Interviewer: The target is a bacterial HTH LuxR-type domain-containing protein: MQRPKLADAYARLTRRERQVLAWVAEGKTNAEIGHILETSTRTIAKHLEHIFEKLGVESRTAAARVVFEMRPKRDGRSRNPRKGSTRKRRP

The starting antibody Fv is: VH: QVQLVQSGGGVVQPRRSLRLSCAASGFTFGYYHMHWVRQAPGKGLEWVAVIFFLADLKYYADSVKGRFTVSRDNSKNTLYLQMNSLRAEDTSVYYCARDDYYYRSGGRSTFALDTWGQGTLVTVSS VL: QPVLTQPPSASGSPGQRVTISCSGSSSIIGFGGVNWYQQLPGTAPKLLIYSNNNRPSGVPDRFSGSKSGTSASLAISGLQSEDEAVYYCAAAGFGKLVRVVFGGGTKLTVL

Folding the sequences together gives this model.
Amino acid sequence: MQRPKLADAYARLTRRERQVLAWVAEGKTNAEIGHILETSTRTIAKHLEHIFEKLGVESRTAAARVVFEMRPKRDGRSRNPRKGSTRKRRP
Amino acid sequence: QVQLVQSGGGVVQPRRSLRLSCAASGFTFGYYHMHWVRQAPGKGLEWVAVIFFLADLKYYADSVKGRFTVSRDNSKNTLYLQMNSLRAEDTSVYYCARDDYYYRSGGRSTFALDTWGQGTLVTVSS
Amino acid sequence: QPVLTQPPSASGSPGQRVTISCSGSSSIIGFGGVNWYQQLPGTAPKLLIYSNNNRPSGVPDRFSGSKSGTSASLAISGLQSEDEAVYYCAAAGFGKLVRVVFGGGTKLTVL
Repeated sequence: MQRPKLADAYARLTRRERQVLAWVAEGKTNAEIGHILETSTRTIAKHLEHIFEKLGVESRTAAARVVFEMRPKRDGRSRNPRKGSTRKRRP
Repeated sequence: QVQLVQSGGGVVQPRRSLRLSCAASGFTFGYYHMHWVRQAPGKGLEWVAVIFFLADLKYYADSVKGRFTVSRDNSKNTLYLQMNSLRAEDTSVYYCARDDYYYRSGGRSTFALDTWGQGTLVTVSS
Repeated sequence: QPVLTQPPSASGSPGQRVTISCSGSSSIIGFGGVNWYQQLPGTAPKLLIYSNNNRPSGVPDRFSGSKSGTSASLAISGLQSEDEAVYYCAAAGFGKLVRVVFGGGTKLTVL
């Protein structure tokens, strides 16, 4: 995962593509994003094709991961997510 | 140390405007969604607005939609709430809060607000 | 508008276990899970539990959360006097109306 690559690619995204990418990063499906952005599922799929091409990724999971990992590791978010005992403590 | 320091509150008359500020430090502000949450005296928490970090996406509670505008200036690490057409029922302590999307479940956002400002009182005297 | 319902108050003695409930419609509790916040007197809220049952770093093990259907629960074991606070549940809606909903809050008294 490379921050300079995301920054360069992000600059090439249109405003609408950035909005679609933001909701993909929140874990939403094309149908959900269509409802949120008031457009068709097909239109969202077309935006994603362009986003994947511009980001150099092959899937929505890879696109979401690029966004998730763009943050500097020195932020207050450098803690390992596993450290909070999240998955181990599921009842 | 992650910190949100708020300013801009005060006493104002109805139908007037006020702008709140929330200055961020200790993290890369431009990579976080930010929220406003308010609490009327003696009452519970009421969500007000969110602004996303990646795009021009802003969402508002129905009670403030059309009157309040959330904005951010990433070069100044500052979040704003512009409050227009103020009403007595807008009287509250206003909190800014950071949304850390690391706090997800199954790849889905929870809008977990992990860092809060100290609060700024806005009083709209009728 | 979606509502999250909490009891207005709860109480317990030091060392005991207290459970605070939060209920709502499937349209709000089913999306993204339920978060819990602690608000000590005169202070800003603090994130206590996220996504039903996960603790942020720094939150003691004696705080735990769960969800079943449209009901969520915060449990506090080994109750201490400093746990006296108001506790809020919250959930996010992501349909046409993107929003966050808080419960009414539960004032916990340590006897």

Where do they meet?

Designer: On a largely helical face bearing Trp23, Glu26 and Phe68, next to an arginine-rich tail. These structures and all binding changes are computed predictions, not laboratory measurements. Numbering is sequential along each chain; binder residues carry VH or VL, and unprefixed residues are the target's. Each candidate is compared with the template, the best design so far.

Interviewer: Is a candidate with VH p.Ser105Val and VH p.Thr110Pro, both in CDR-H3, predicted to bind more or less avidly than the start?

Designer: More avidly, so it becomes the template. VH Ser105 only grazes Arg87, VH Thr110 makes no lasting contact, and neither replacement engages the target steadily. Contacts don't explain the gain. Valine and proline might stiffen the loop, but neither can be credited alone.

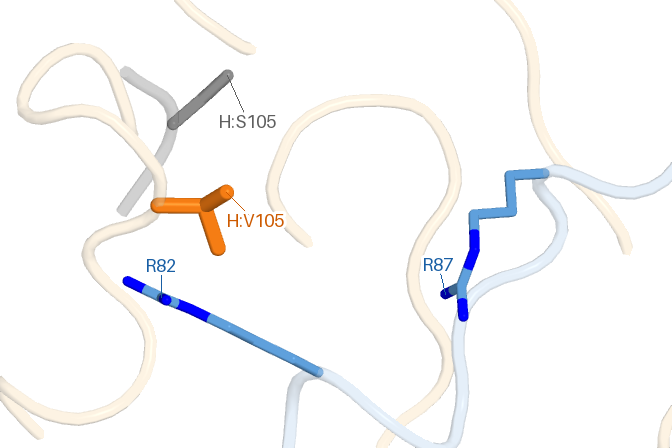
VH p.Ser105Val near Arg82 and Arg87, with the old side chain gray, the new one orange and target residues blue. Each close-up shows one of several predicted models, with close polar atoms joined by dashes; the text follows the consensus of the predictions, so the two can differ.

Interviewer: Would VH p.Tyr101Asp, in the same loop, be expected to raise or lower binding?

Designer: Lower it, most likely. The tyrosine rests against Ala25, Phe68 and Arg71 and hydrogen-bonds to the Ala25 backbone. Aspartate instead forms salt bridges with Arg71 and Arg74, and the binder shifts. Here, charge pairing apparently fails to repay the lost ring contacts.

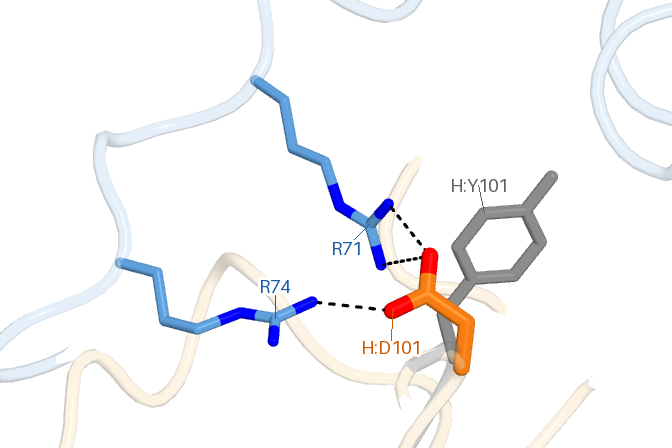
VH p.Tyr101Asp with Arg71 and Arg74, the old binder laid onto the new pose.

Interviewer: Would its neighbour, VH p.Tyr102Phe, outcompete the template?

Designer: Plausibly not; they are predicted to be evenly matched, so the template stays. Both rings lie against Phe68, and phenylalanine also meets Ser78. The hydroxyl seems dispensable.

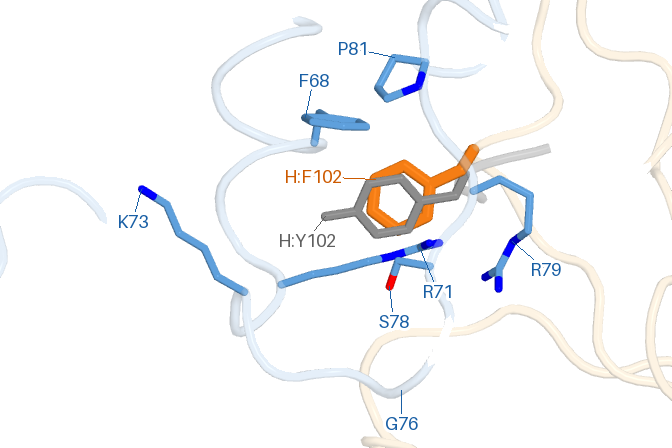
VH p.Tyr102Phe with target residues including Phe68, Arg71 and Ser78.

Interviewer: Tell me whether VH p.Leu57Ile, in CDR-H2, affects binding.

Designer: It seems to: predicted binding weakens sharply. Leucine nestles against Gln19 and Trp23, while the isoleucine candidate cannot be placed reliably on the target. Isoleucine is similarly hydrophobic but branches nearer the backbone, so shape may matter, though there are no dependable new contacts to confirm that.

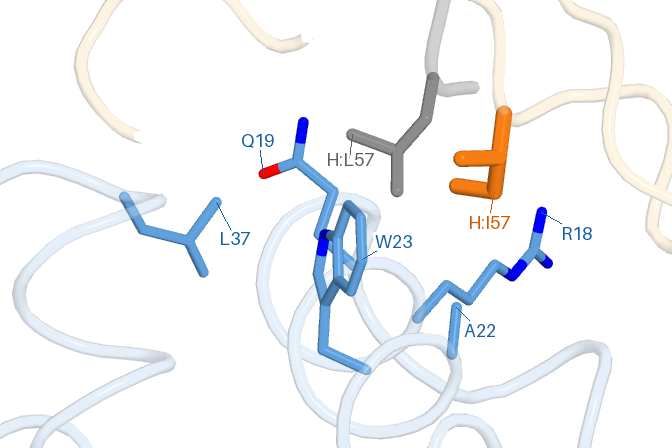
VH p.Leu57Ile with target residues including Gln19, Ala22 and Trp23.

Interviewer: Does VH p.Phe111Trp, in CDR-H3, lose or gain affinity?

Designer: It gains predicted affinity and becomes the template. Phenylalanine touches Trp23; tryptophan lies against Glu26 and hydrogen-bonds to it. The indole NH, a donor that phenylalanine lacks, plausibly suits that carboxylate. The pose also adjusts, adding CDR-H2 backbone hydrogen bonds to Tyr10 and Gln19.

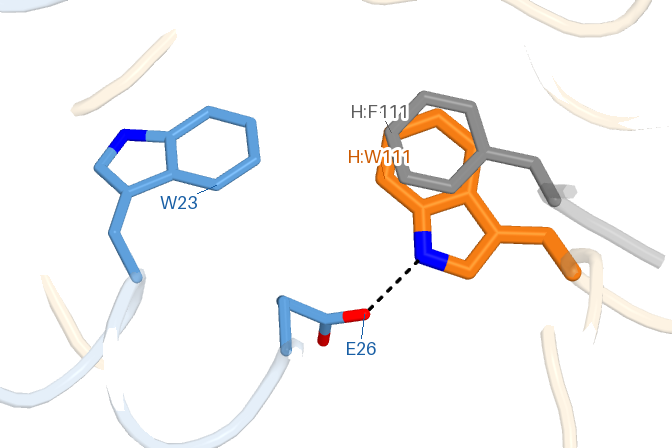
VH p.Phe111Trp beside Trp23 and Glu26.

Interviewer: Do VH p.Tyr32Phe, VH p.Phe52Leu and VH p.Arg108Phe, spanning the heavy-chain loops, favour binding or disfavour it?

Designer: They strongly disfavour it in the prediction. VH Phe32 meets Arg71 but lacks the tyrosine's hydrogen bond to Asp75. VH Leu52 keeps Trp23 but loses Ala22. VH Phe108 finds no stable partner, whereas arginine forms a salt bridge with Glu32. Any of these losses could contribute.

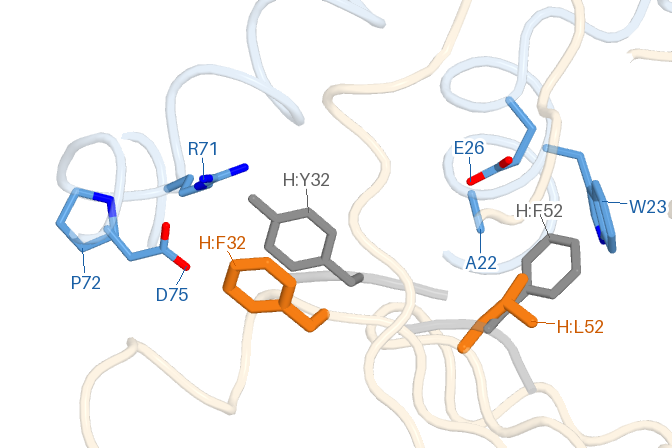
VH p.Tyr32Phe and VH p.Phe52Leu with target residues including Ala22, Trp23, Arg71 and Asp75.

Interviewer: With VH p.Tyr31Asp in CDR-H1, VH p.Leu54Lys in CDR-H2 and VH p.Tyr101Ala, is binding more or less avid?

Designer: Less avid, as modelled. VH Asp31 retains Arg71 but gives up the tyrosine's contacts with Met70 and Pro72. VH Lys54 keeps Tyr10 and reaches Met70, but leaves the leucine's hydrophobic partners, Ala22 and Val67. VH Ala101 loses Phe68 and hardly reaches Arg71. Reduced nonpolar contact is a plausible shared cause.

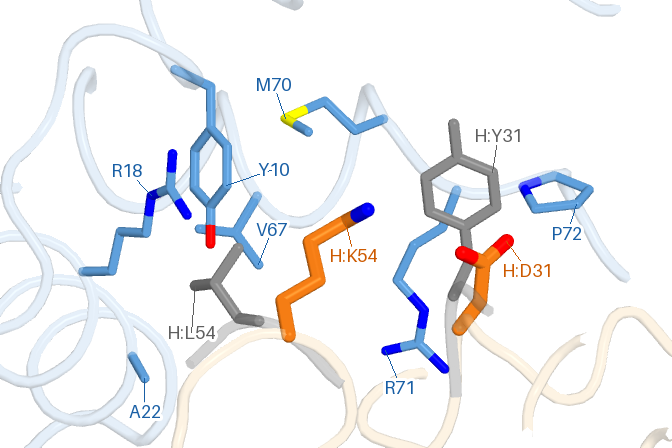
VH p.Leu54Lys and VH p.Tyr31Asp with target residues including Tyr10, Ala22, Val67, Met70 and Arg71.

Interviewer: Would VH p.Asp99Gln, VH p.Tyr101Asp and VH p.Tyr103Phe together be expected to raise or lower binding?

Designer: Raise it, most likely, and this candidate becomes the template. In CDR-H3, VH Asp99 and VH Tyr103 have no steady partners. Now VH Gln99 hydrogen-bonds to Glu26, which an acid would tend to repel, and VH Phe103 settles against Ala64, Arg65 and Phe68. VH Asp101 keeps the tyrosine's contacts with Phe68 and Arg71 and pairs with Arg82. That mutation lowered predicted binding alone on an earlier template, so either context changes its effect or its companions outweigh it.

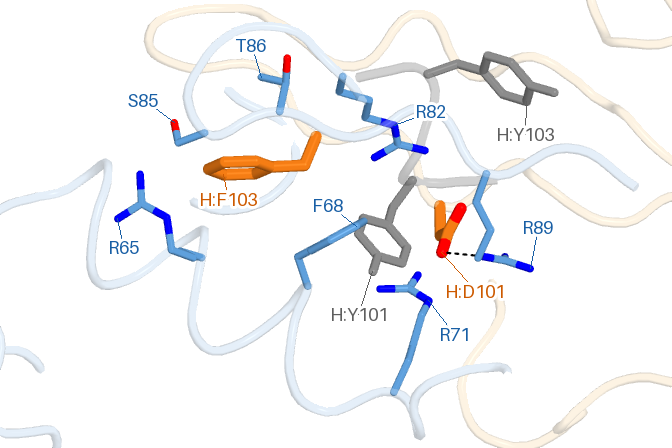
VH p.Tyr101Asp and VH p.Tyr103Phe with target residues including Arg65, Phe68, Arg71 and Arg82.

Interviewer: Would VL p.Ser57Lys, in CDR-L2, outcompete that template?

Designer: Plausibly not; the predictions are about level, and the template stays. Serine just brushes Pro91, and lysine makes no lasting contact. The salt bridge from VH Asp101 to Arg82 also disappears, suggesting it is not essential.

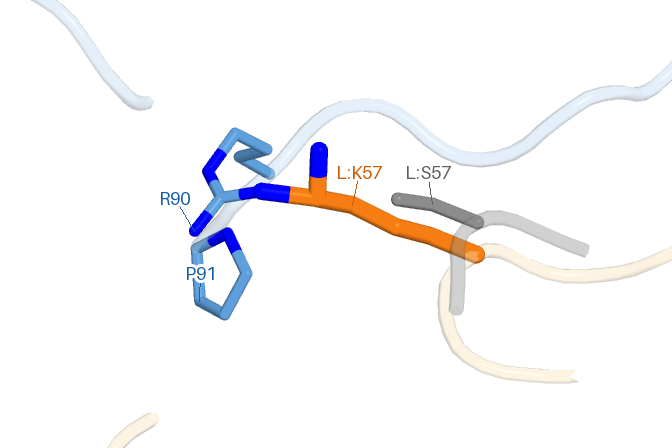
VL p.Ser57Lys near Arg90 and Pro91.

Interviewer: Tell me whether the reversion VH p.Trp111Phe affects binding.

Designer: It seems to: computed binding weakens. Phenylalanine still touches Trp23 and lies against Glu26, but cannot make tryptophan's hydrogen bond. The pose moves too, taking VH Phe103 off Ala64 and Arg65. Tryptophan is thus preferred in both backgrounds, plausibly for its donor.

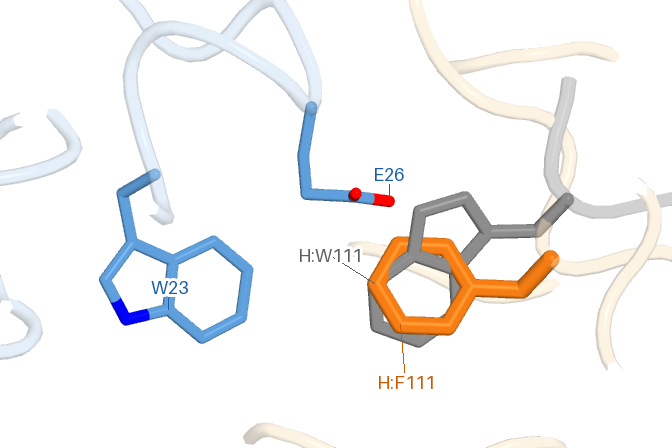
VH p.Trp111Phe beside Trp23 and Glu26.

Interviewer: Do VH p.Lys58Glu in CDR-H2, VL p.Ile29Asp in CDR-L1 and VL p.Leu97Asn in CDR-L3 lose or gain affinity?

Designer: They lose predicted affinity. Only VL Leu97 touches the target, faintly at Lys28, and none of the replacements holds a contact. The effect may be indirect: the binder shifts, and VH Gln99 loses its bond to Glu26. Adding acid is evidently not enough, even against this basic target.

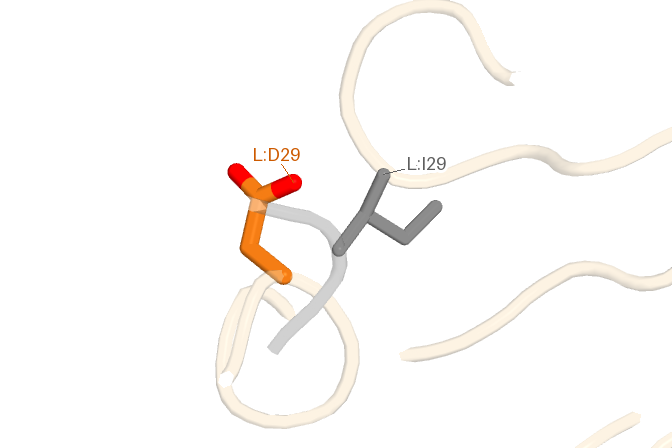
VL p.Ile29Asp, with no target residue close enough to be drawn.

Interviewer: Do VH p.Leu57Asn, VH p.Asp101Val and VH p.Arg108Gly favour binding or disfavour it?

Designer: They are predicted to disfavour it heavily. VH Asn57 keeps Gln19 but loses Trp23. VH Val101 keeps Arg71 but loses Phe68 and Arg82. VH Gly108 merely skims Glu26, giving up Gly27 and the Glu32 salt bridge. The blame can't be divided, although the result fits the earlier sensitivity at VH Leu57.

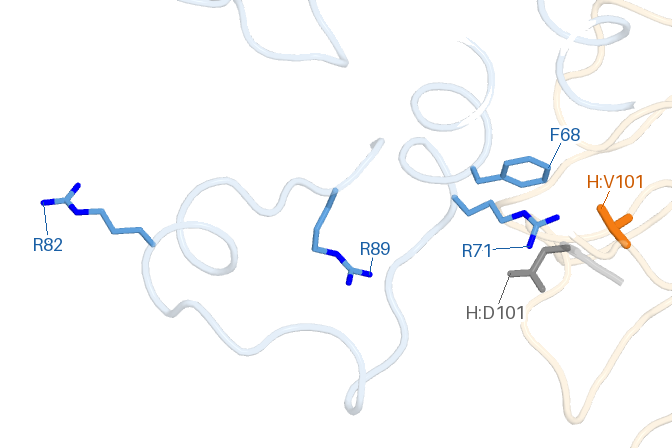
VH p.Asp101Val with Phe68, Arg71, Arg82 and Arg89.

Interviewer: Does a candidate with VH p.His33Asn in CDR-H1, VH p.Tyr102Arg and VL p.Ile29Asp bind more or less avidly?

Designer: About equally avidly, by prediction, so the template stays. VH Asn33 preserves histidine's hydrogen bond to Glu26. VH Arg102 loses only the tyrosine's glancing touch on Arg82, and VL position 29 remains out of contact. VH Phe103 slips off Ala64 and Arg65 without evident cost, so individual contacts are an imperfect guide.

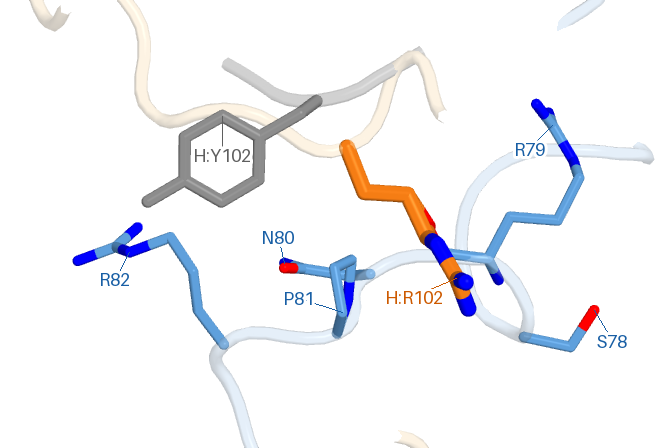
VH p.Tyr102Arg near the target stretch from Ser78 to Arg82.

Interviewer: Would VH p.Phe103Leu be expected to raise or lower binding?

Designer: Lower it, most likely. The ring covers Ala64, Arg65 and Phe68, while leucine holds none of them. In the shifted pose, VH Asp101 also sits near the like-charged Glu26. Phenylalanine may seat this loop better, though aromaticity alone can't be the reason, since the original tyrosine made no steady contact.

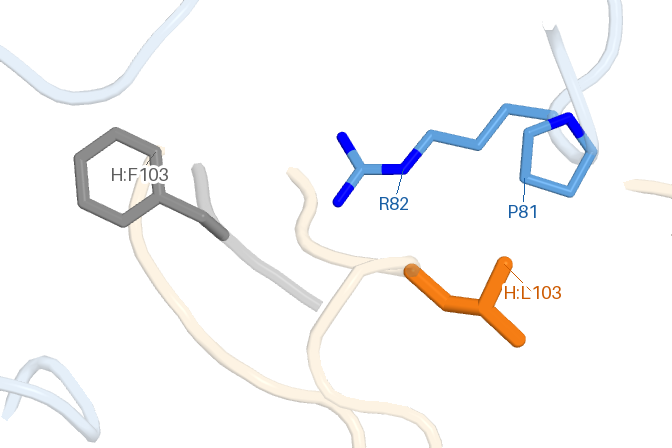
VH p.Phe103Leu near Pro81 and Arg82, the old binder laid onto the new pose.

Interviewer: Would VH p.Arg98Asp, at the base of CDR-H3, outcompete the template?

Designer: No, it is predicted to lose by a wide margin. Arginine has no steady target contact, and aspartate gains a salt bridge with Arg74. But the pose changes, separating VH Tyr59 from Ile36 and VH Phe103 from Ala64. An arginine here often supports the loop's conformation, which may matter more than the new charge pair.

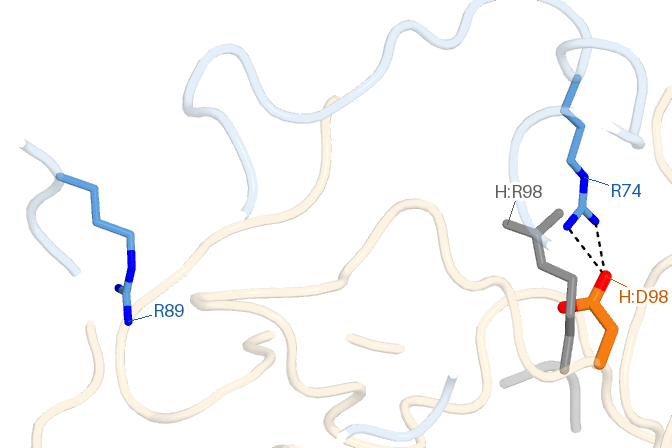
VH p.Arg98Asp with Arg74 and Arg89.

Interviewer: Tell me whether VH p.Val105Thr, the framework mutation VL p.Tyr50Arg and VL p.Gly93Lys in CDR-L3 affect binding.

Designer: They seem to: modelled binding weakens. In this template VH Val105 rests against Thr61 and Ser85, whereas threonine only brushes Phe68. VL position 50 makes no steady contact either way, and VL Lys93 loses glycine's faint touch on Lys28. Lost packing or extra positive charge facing a basic target could be responsible.

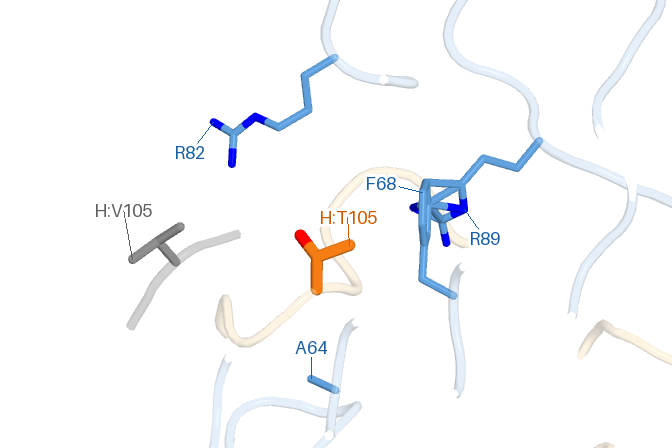
VH p.Val105Thr with Ala64, Phe68, Arg82 and Arg89.

Interviewer: Do VH p.Leu57Gly, VH p.Tyr102Leu and VL p.Ser57Gly lose or gain affinity?

Designer: They lose a great deal of predicted affinity. VH Gly57 abandons Gln19 and Trp23, and nearby VH Leu54 and VH Ala55 lose their hold on Ala22, Arg18 and Gln19. The other mutations remove only marginal contacts with Arg82 and Pro91, at positions that tolerated earlier changes. Losing VH Leu57 is the likeliest cause, though it isn't isolated here.

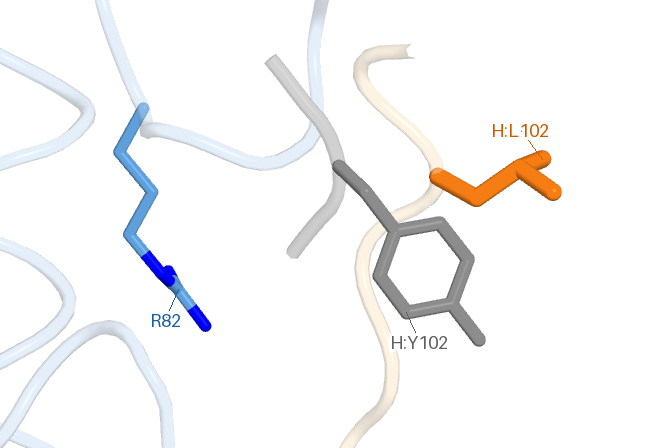
VH p.Tyr102Leu near Arg82.

Interviewer: Does VH p.Arg108Gln favour binding or disfavour it?

Designer: It disfavours predicted binding. Glutamine keeps the contact with Gly27 but cannot form arginine's salt bridge with Glu32, and CDR-L3 loses contacts with Lys28 and His35 as the pose shifts. The charge probably matters, consistent with the poorer candidates carrying phenylalanine or glycine here.

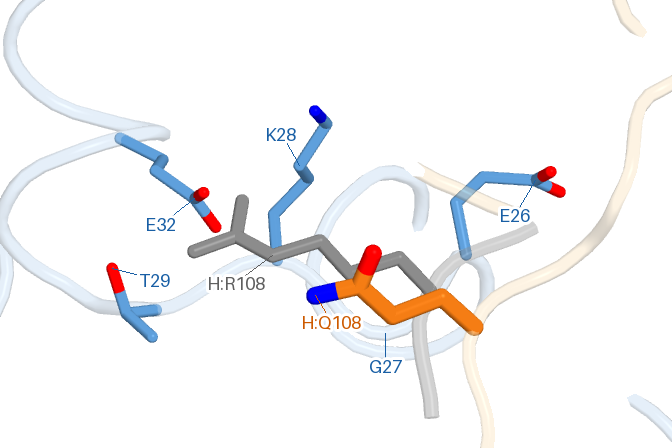
VH p.Arg108Gln with target residues including Gly27, Lys28 and Glu32.

Interviewer: Which design is best overall?

Designer: The one carrying VH p.Asp99Gln, VH p.Tyr101Asp, VH p.Tyr103Phe, VH p.Ser105Val, VH p.Thr110Pro and VH p.Phe111Trp, all in CDR-H3. It is predicted to bind far better than the start, with a confidently modelled interface.

Its sequence is: VH: QVQLVQSGGGVVQPRRSLRLSCAASGFTFGYYHMHWVRQAPGKGLEWVAVIFFLADLKYYADSVKGRFTVSRDNSKNTLYLQMNSLRAEDTSVYYCARQDDYFRVGGRSPWALDTWGQGTLVTVSS VL: QPVLTQPPSASGSPGQRVTISCSGSSSIIGFGGVNWYQQLPGTAPKLLIYSNNNRPSGVPDRFSGSKSGTSASLAISGLQSEDEAVYYCAAAGFGKLVRVVFGGGTKLTVL

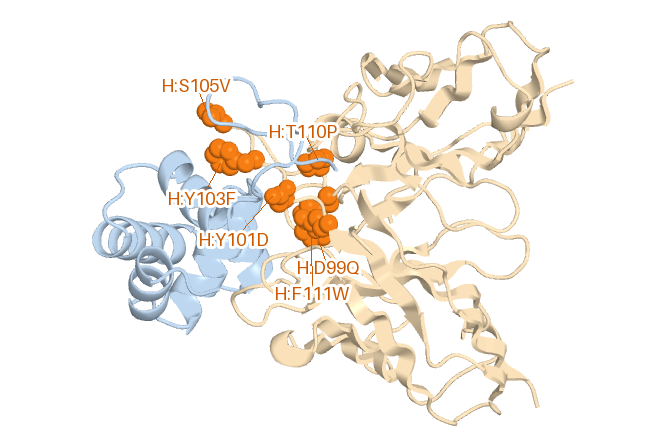
The whole final complex, with the target pale blue, the binder pale orange and side chains differing from the start as orange spheres.

Interviewer: What does this target want from a binder?

Designer: The predictions favour close nonpolar packing around Gln19, Ala22 and Trp23, above all from VH Leu57, with VH Phe52 and VH Leu54 alongside. They favour hydrogen-bond donors around Glu26: VH Trp111 has the clearest support, joined by VH Gln99, VH Ser109 and histidine or asparagine at VH position 33. Glu32 suits the positive charge of VH Arg108. The patch around Phe68 suits VH Phe103, while VH Tyr31 covers Met70 through Pro72. VH position 102 and VL position 57 look tolerant.

The predictions argue against replacing VH Leu57, even with its isomer, neutralising VH Arg108, or reversing the charge of VH Arg98. They also argue against adding acids just to catch the tail's arginines: those salt bridges form, but appear not to compensate for disturbed packing on the helices.